Biochemist: The target is a DUF4440 domain-containing protein from Verrucomicrobiota: MKPLLLAGLISFVASPFALSQTPSSTDNKTAEQEVRAVIEQYRTALMKRDTAALERIWADDYTFINASGTVLTKAERLANAKSGATNLGTIESDPNMKIRVYGGDVAIAISRVTIKGQYSGKATSGQFQSSIVFAKTPSGWQLVCNQITPVALP

The starting minibinder is: DEEVEELIKEFDDLIKNAEKYIKNNPDNNPAAKELLKAAKEARKEAKKDPKSAKEALEKLTYMAFLIMP

Co-folded model of the target and the binder:
């Protein structure tokens, strides 16, 4: 009777490929910087209602889920910007925005967005927790999905 | 008076923006239709009860930021 039970250790041996496949911090850092630049372009385009920039920044199948749970298409959001139905005054950047990059070609940004506007001189503001999914295409990074959730003001 | 006229103007601006949104989103606008209805009803009461109408306008303007960004 000889107990030769060594097969269990083979299952946990780390391969050289797994170690070599650890994402480089430089590659993720470059992708994060590119995504931060797109987010700034997006923020500016929303405030200016720059539909030409939004056409480039939004993927063809872009989906937006607004704070009431309504799902909007790229075409619907563009129409709202063109008509002035969506007229955002100031969109504040979030200095604490978190960006995660996956495989060099997908990114998720989590941020707190403060929007300030006016109706006939009366200031109004809202805060939202935002999640944005990005995909890298041959023409650059695009937004593919964005959802906002309202947050109470302090 | 001038305060009531300003409230009515603010309601009219909100109503106009909600109507634009509904036109642009014909199959996807139930929250905007509720906002529009509430804004029109509160506007009717602005002369009679300007304090209550002002409170309604503040709430409806915030709801517009939830619905129409």
């Amino acid at each position: 009777m000889k107990p030769l039970l060594l097969a269990g250790l083979i299952s946990f041996v780390a391969s050289p490929f797994a170690l070599s496949q650890t994402p480089s911090s430089t590659d993720n850092k470059t992708a994060e910087q590119e995504v931060r630049a797109v987010i700034e372009q997006y923020r500016t385009a929303l405030m200016k209602r720059d539909t030409a920039a939004l056409e480039r920044i939004w993927a063809d199948d872009y989906t937006f889920i607004n704070a009431s749970g309504t799902v909007l298409t790229k075409a619907e959001r563009l129409a709202n910007a063109k008509s002035g139905a969506t007229n955002l005054g100031t969109i504040e950047s979030d200095p604490n925005m978190k960006i995660r990059v996956y495989g060099g070609d997908v990114a998720i940004a989590i941020s707190r967005v403060t929007i300030k506007g006016q109706y006939s001189g009366k200031a109004t503001s809202g805060q939202f927790q935002s999640s944005i999914v990005f995909a890298k295409t041959p023409s650059g990074w695009q937004l593919v999905c964005n959802q906002i959730t309202p947050v109470a003001l302090p | 008076d001038e305060e009531v006229e300003e409230l009515i103007k603010e309601f009219d601006d909100l109503i106009k923006n909600a109507e634009k949104y509904i036109k642009n989103n014909p199959d996807n606008n139930p929250a905007a239709k509720e906002l529009l209805k509430a804004a029109k009803e509160a506007r009717k009461e602005a002369k009679k009860d300007p304090k209550s109408a002002k409170e309604a306008l503040e709430k409806l303007t915030y709801m517009a930021f939830l619905i129409m960004p």

Structural biologist: All structures and binding changes here are computed predictions, not lab measurements.

Biochemist: Binder Glu6, in helix 1, grazes target Ser120. Is Glu6Arg predicted to bind more strongly, more weakly or the same?

Structural biologist: About the same. Arg6 makes no lasting target contact, so the position seems peripheral. The starting design stays.

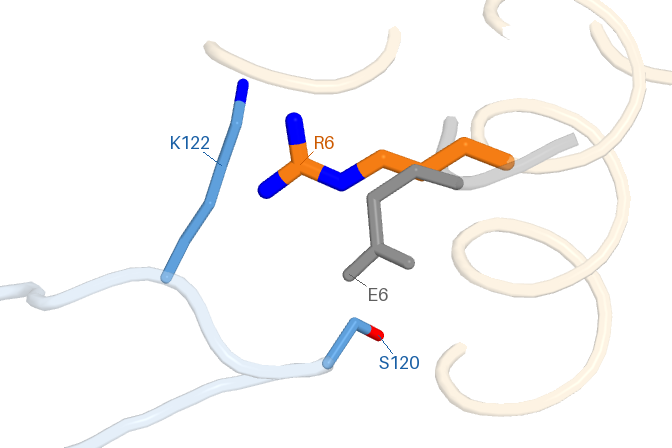
Glu6Arg near Ser120 and Lys122, with the old side chain gray, the new one orange and target residues blue. Throughout, dashed lines are the polar contacts of just the one model drawn; the text goes by what most predictions agree on, which may be fewer bonds.

Biochemist: Asn17, also in helix 1, only brushes target Gly84, Ala85 and Tyr119. Does Asn17Asp make a better predicted binder?

Structural biologist: Yes, and it carries forward. Asp17 hydrogen-bonds to target Ser120, including its backbone, and the backbones of binder Asp13 and Leu14 bond to that serine too. A carboxylate is a good acceptor and probably anchors this loop against the helix.

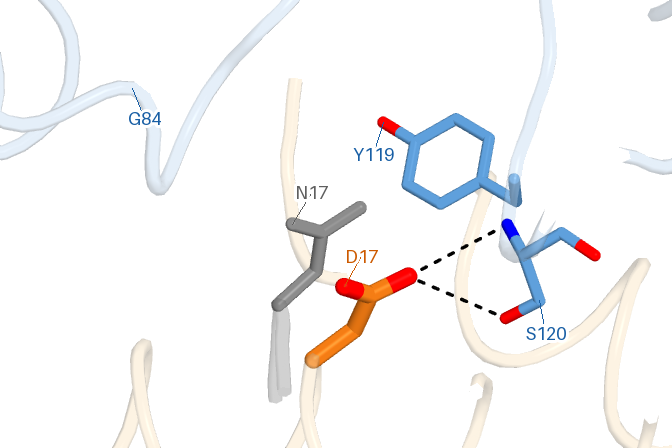
Asn17Asp with target Gly84, Tyr119 and Ser120.

Biochemist: Loop residue Asn28 hydrogen-bonds to target Val71 and Glu76. In helix 3, Phe65 lies against target Ile115, Tyr119, Phe128 and their neighbours, while Leu66 meets Ala67, Phe128 and Pro150. What's the predicted verdict on Asn28Lys, Phe65Val and Leu66Tyr together?

Structural biologist: Unfavourable, with weaker binding. No reliable bound arrangement emerges. Valine may underfill its patch or tyrosine crowd its own, but the three effects can't be separated.

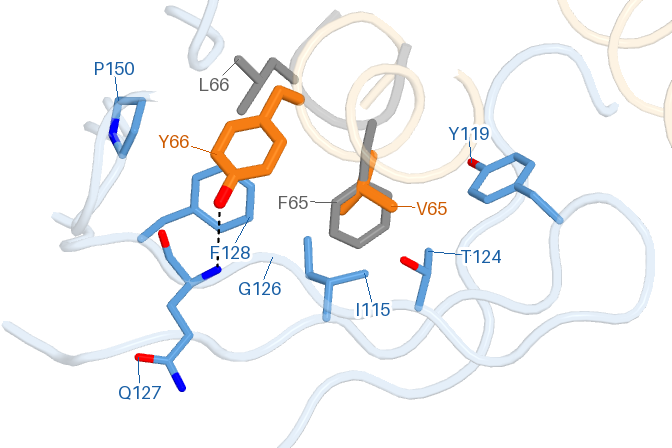
Leu66Tyr and Phe65Val with target Ile115, Tyr119, Phe128 and Pro150.

Biochemist: Does predicted binding rise with Glu10Lys and Phe65Met? Glu10, in helix 1, skims target Ser120, and Phe65 fills that same patch.

Structural biologist: No, it stays flat, so neither is kept. Lys10 is equally marginal. Met65 still rests on target Tyr119, Thr124, Ser125 and Phe128, suggesting that a long hydrophobic chain can replace the ring.

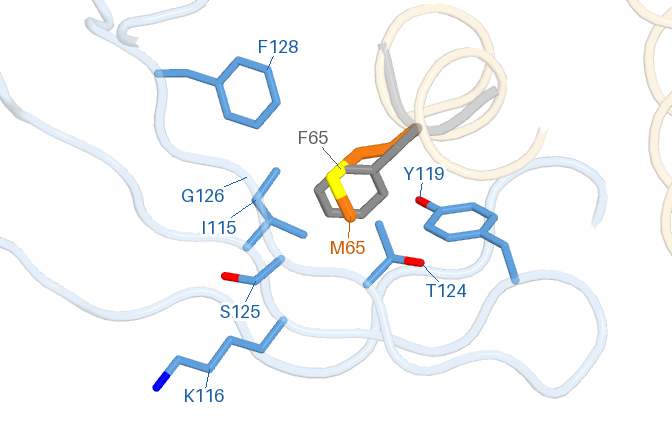
Phe65Met with target Tyr119, Thr124, Ser125 and Phe128.

Biochemist: Loop residue Asn25 hydrogen-bonds to target Asn80. Met68, in the tail, touches target Tyr119 and bonds through its backbone to Thr86. Could Asn25Ser with Met68Pro cost some predicted grip?

Structural biologist: Yes, the grip loosens, and the binder can't be placed with confidence. Serine may fall short, or proline, rigid and lacking an amide hydrogen, may disrupt the backbone bond. Either could be responsible.

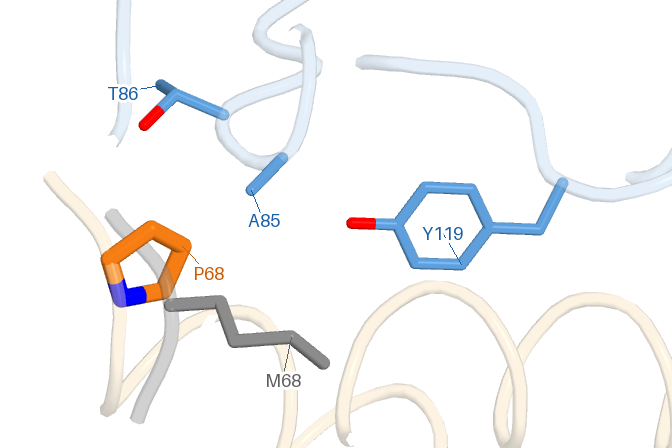
Met68Pro with target Ala85, Thr86 and Tyr119.

Biochemist: Terminal Pro69 contacts target Leu88 and makes a backbone hydrogen bond to Arg77. Is Pro69Gln modelled as stronger or weaker than the best design so far?

Structural biologist: Stronger, and it's kept. Gln69 exchanges those contacts for packing against target Phe128. A more flexible tail may settle more easily.

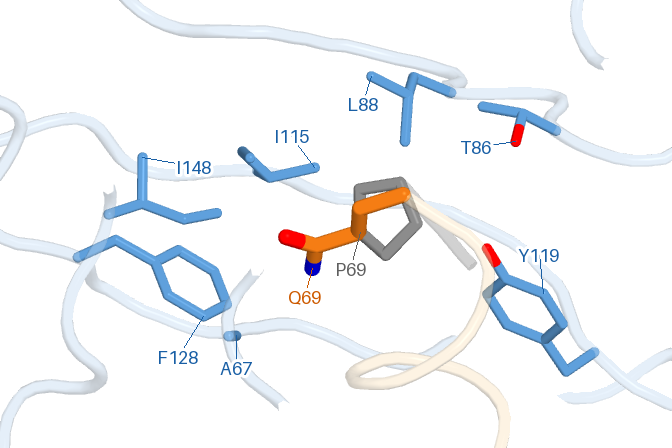
Pro69Gln with target Thr86, Leu88, Ile115 and Phe128.

Biochemist: Glu10 now forms a salt bridge with target Lys122 and a backbone bond to Ser120. Where does the prediction put Glu10Leu: stronger, weaker or unchanged?

Structural biologist: Unchanged, so Glu10 stays. Leucine loses these interactions and merely grazes Ser120. The salt bridge seems worth little, perhaps because water competes for both charges.

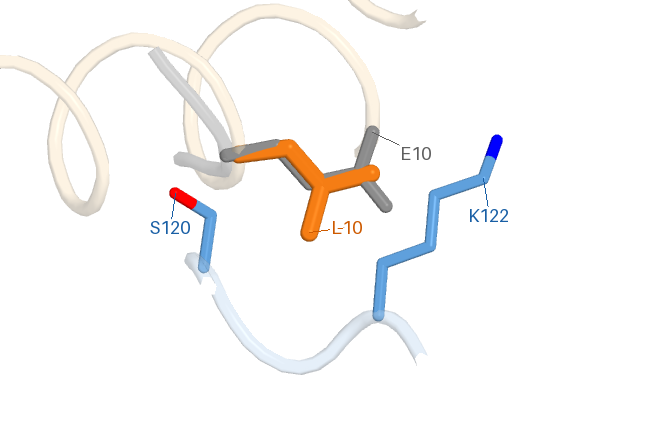
Glu10Leu with target Ser120 and Lys122.

Biochemist: Asp13 and Leu14, in helix 1, now make only glancing contact with target Ser120. Do Asp13Ser and Leu14Phe improve predicted binding?

Structural biologist: They do, and both carry forward. Ser13 hydrogen-bonds to Ser120, while Phe14 packs against target Tyr119 and bonds to Ser120 through its backbone. A small polar residue beside an aromatic one plausibly suits the loop, though this mutant can't divide the credit.

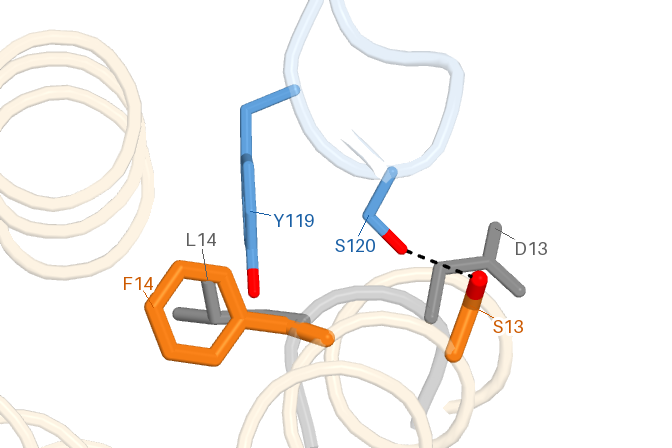
Leu14Phe and Asp13Ser with target Tyr119 and Ser120.

Biochemist: A turn further along, Ala18 hardly reaches target Tyr119. What's the computed verdict on Ala18Thr?

Structural biologist: Favourable: binding improves, and Thr18 stays. It hydrogen-bonds to Tyr119, probably using the hydroxyl that alanine lacks. Binder Asn28 also recovers bonds to target Val71 and Glu76 that the previous mutant had lost.

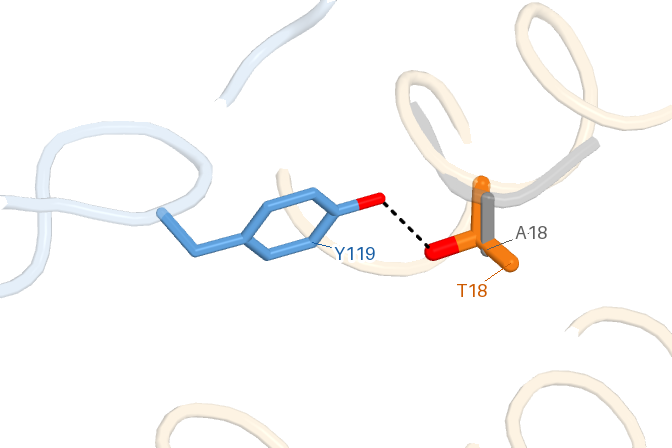
Ala18Thr with target Tyr119.

Biochemist: Leu35, in helix 2, has no consistent target contact. Is binding expected to rise after Leu35Ala?

Structural biologist: No, it falls. Ala35 doesn't reach the target either, and binder Ile67 loses its packing on target Asn66. Leucine may brace the binder's own fold, but the contacts don't establish that.

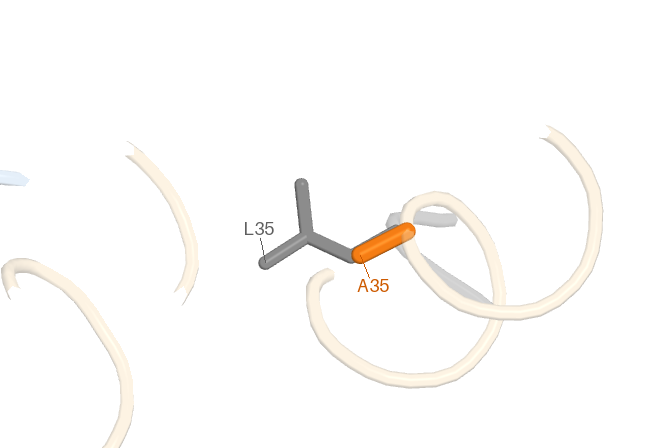
Leu35Ala, with no target residue near enough to draw.

Biochemist: Glu2 makes no regular target contact, and Met68 still meets target Thr86 and Tyr119. Could Glu2Lys with Met68Ala loosen the modelled grip?

Structural biologist: No, it holds much as before, and neither is adopted. Lys2 stays off the interface, and Ala68 preserves the Thr86 backbone bond and the Tyr119 contact. Position 68 apparently needs little side chain.

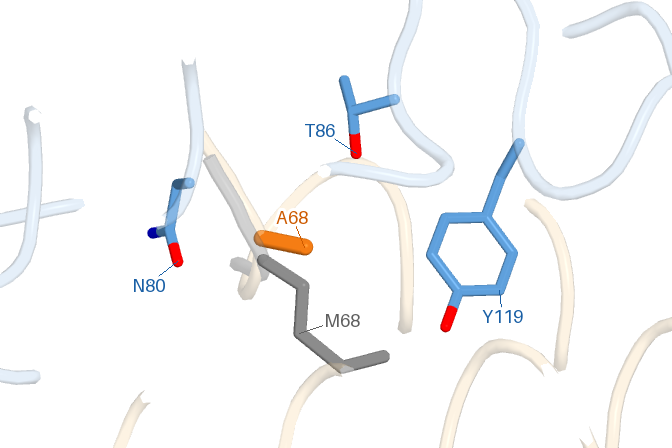
Met68Ala with target Asn80, Thr86 and Tyr119.

Biochemist: Ser13 and Phe14 hold target Ser120 and Tyr119. Tyr62, in helix 3, touches target Ser125 and Pro154 and hydrogen-bonds to Ala152's backbone. With Ser13Thr, Phe14Val and Tyr62Phe, is the predicted binder stronger or weaker?

Structural biologist: Far weaker. Thr13 and Val14 lean on Ser120 without hydrogen bonds, and Phe62, lacking the hydroxyl, loses Ala152. Beta-branched residues may distort helix 1, but no single mutation can be blamed.

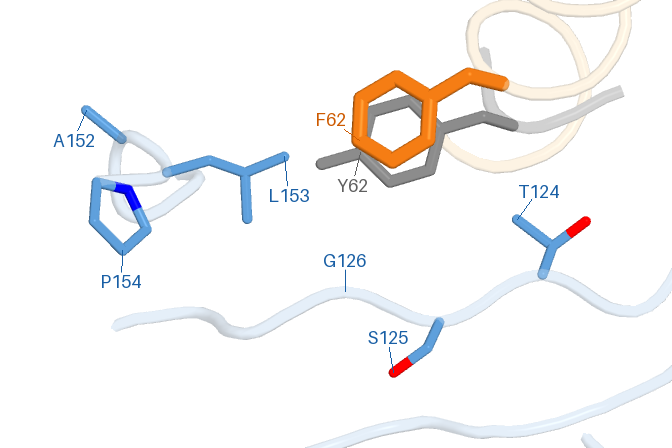
Tyr62Phe with target Thr124, Ser125, Ala152 and Pro154.

Biochemist: Glu10 pairs with target Lys122. In helix 3, Ala64 touches target Tyr119, and Ile67 lies against Asn66 and Ser68, with a backbone bond to Asn66. Classify the prediction for Glu10Arg, Ala64Met and Ile67Glu: stronger, weaker or unchanged?

Structural biologist: Much weaker. Glu67 gains hydrogen bonds to target Ser68 and Thr70, and Met64 still touches Tyr119, but binder residues 13 and 14 lose their bonds to Ser120. Arg10 puts a positive charge near Lys122, yet lysine was tolerated there earlier, so crowding by Met64 is also plausible.

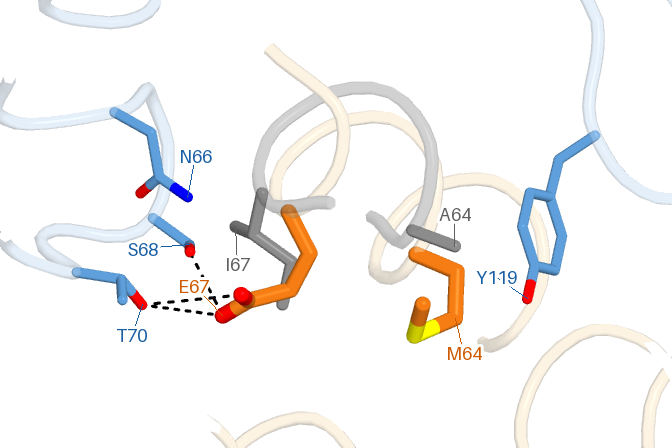
Ile67Glu and Ala64Met with target Asn66, Ser68, Thr70 and Tyr119.

Biochemist: Asn24, late in helix 1, brushes target Ser83. Does Asn24Asp give a better binder in the prediction?

Structural biologist: No, it's essentially no different, and Asn24 stays. Aspartate is just as loosely engaged, so its charge seems to find no useful partner.

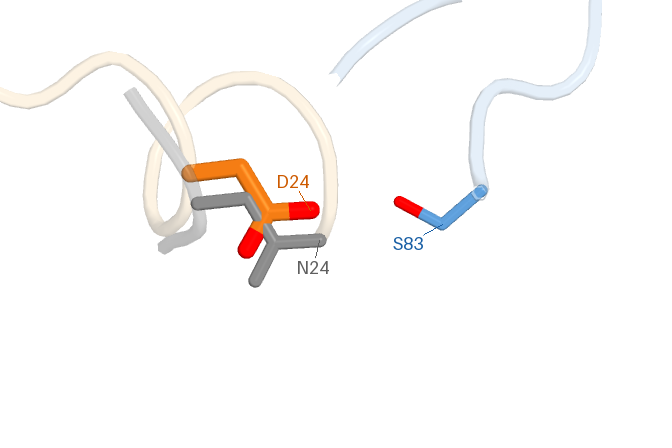
Asn24Asp with target Ser83.

Biochemist: Phe14 rests on target Tyr119 and has its backbone bond to Ser120. What's the predicted verdict on Phe14Leu alone?

Structural biologist: Unfavourable: binding weakens. Leucine still reaches Tyr119, but the backbone bond goes, along with a bond from binder Ser13 to Ser120. The ring probably helps align the helix with this loop.

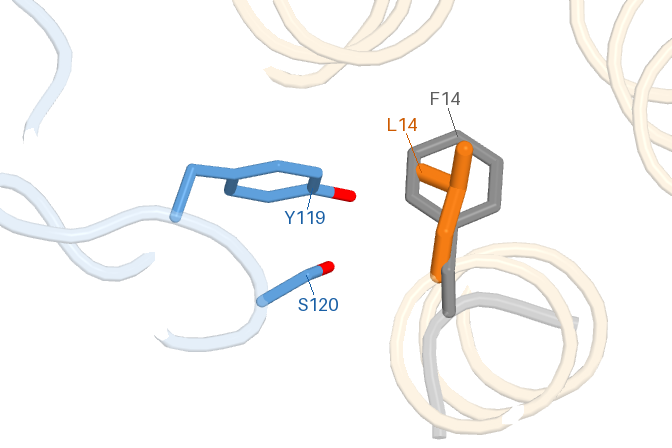
Phe14Leu with target Tyr119 and Ser120.

Biochemist: Asp1 is off the interface, Asn25 bonds to target Asn80, and Ala31, in helix 2, grazes target Ser68. Does computed binding rise with Asp1Ser, Asn25His and Ala31Asp?

Structural biologist: Yes, and all three carry forward. His25 retains the Asn80 bond and adds packing on target Glu76 and a bond to its backbone. Asp31 hydrogen-bonds to target Ser68 and Thr70, whose hydroxyls suit a carboxylate. Ser1 stays clear, so the other two are the likelier contributors.

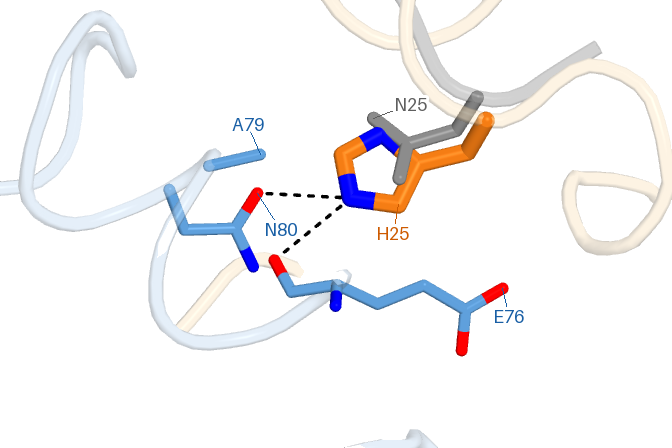
Asn25His with target Glu76, Ala79 and Asn80.

Biochemist: Gln69 now touches target Leu88, with a backbone bond to Arg77. Could Gln69Met cost some predicted grip?

Structural biologist: No, it's about as before, and Gln69 stays. Methionine packs against target Ile115, Phe128 and Ile148, and the backbone bond shifts to Asn80. The tail seems to have comparably good resting places.

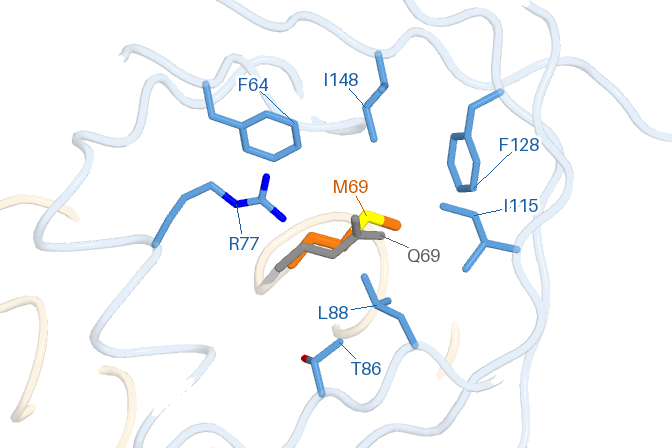
Gln69Met with target Arg77, Leu88, Ile115, Phe128 and Ile148.

Biochemist: Phe14 still contacts target Tyr119 and Ser120. Is Phe14Ile expected to be stronger or weaker than the best design so far?

Structural biologist: Far weaker. Isoleucine keeps both contacts, and binder Lys20 loses its bond to target Ser83, which hardly explains so large a drop. As with leucine, the missing flat ring may matter.

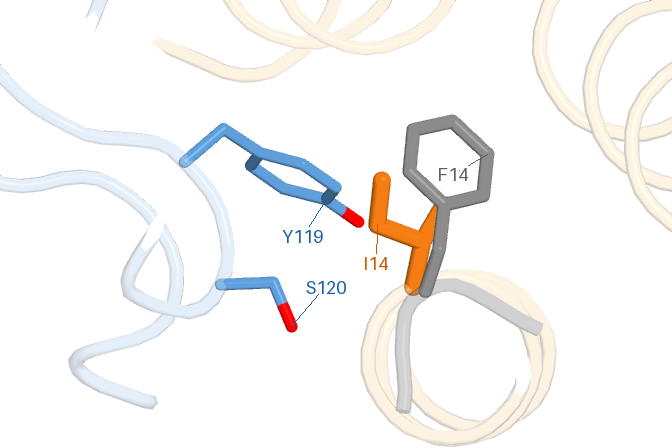
Phe14Ile with target Tyr119 and Ser120.

Biochemist: Which design is best overall?

Structural biologist: The one combining Asp1Ser, Asp13Ser, Leu14Phe, Asn17Asp, Ala18Thr, Asn25His, Ala31Asp and Pro69Gln. It is predicted to bind far better than the start, with a confidently modelled interface: SEEVEELIKEFDSFIKDTEKYIKNHPDNNPDAKELLKAAKEARKEAKKDPKSAKEALEKLTYMAFLIMQ

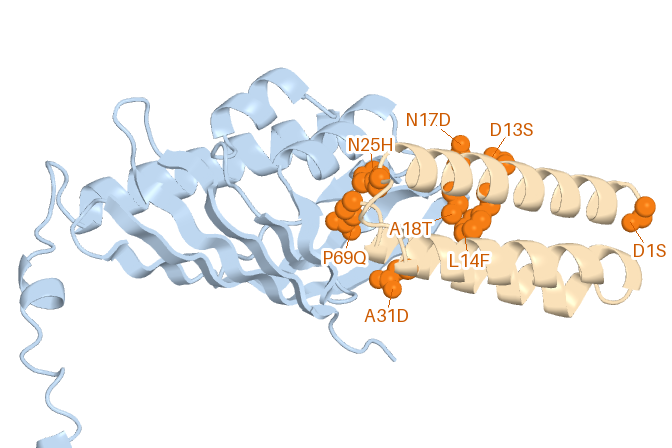
The final complex, with the target pale blue, the binder pale orange and changed side chains as orange spheres.

Biochemist: So what does this target want from a binder?

Structural biologist: The predictions favour a helix fitted closely to target Tyr119 and Ser120, with aromatic Phe14 and hydrogen bonds from Asp17, Thr18 and probably Ser13. Polar binder residues at 25, 28 and 31 engage target Asn80, Glu76, Ser68 and Thr70. Large hydrophobic side chains at binder positions 65 and 66 cover the target's strands around Ile115 and Phe128, and the tail supplies backbone bonds, with glutamine or methionine at 69.

Binder positions 2, 6 and 24 look tolerant, and the salt bridge at 10 looks optional. The predictions argue against replacing Phe14 with leucine or isoleucine, trimming Leu35 or ending on proline. Valine at 65, tyrosine at 66, methionine at 64 and proline at 68 also warrant caution, though each appears only alongside other mutations.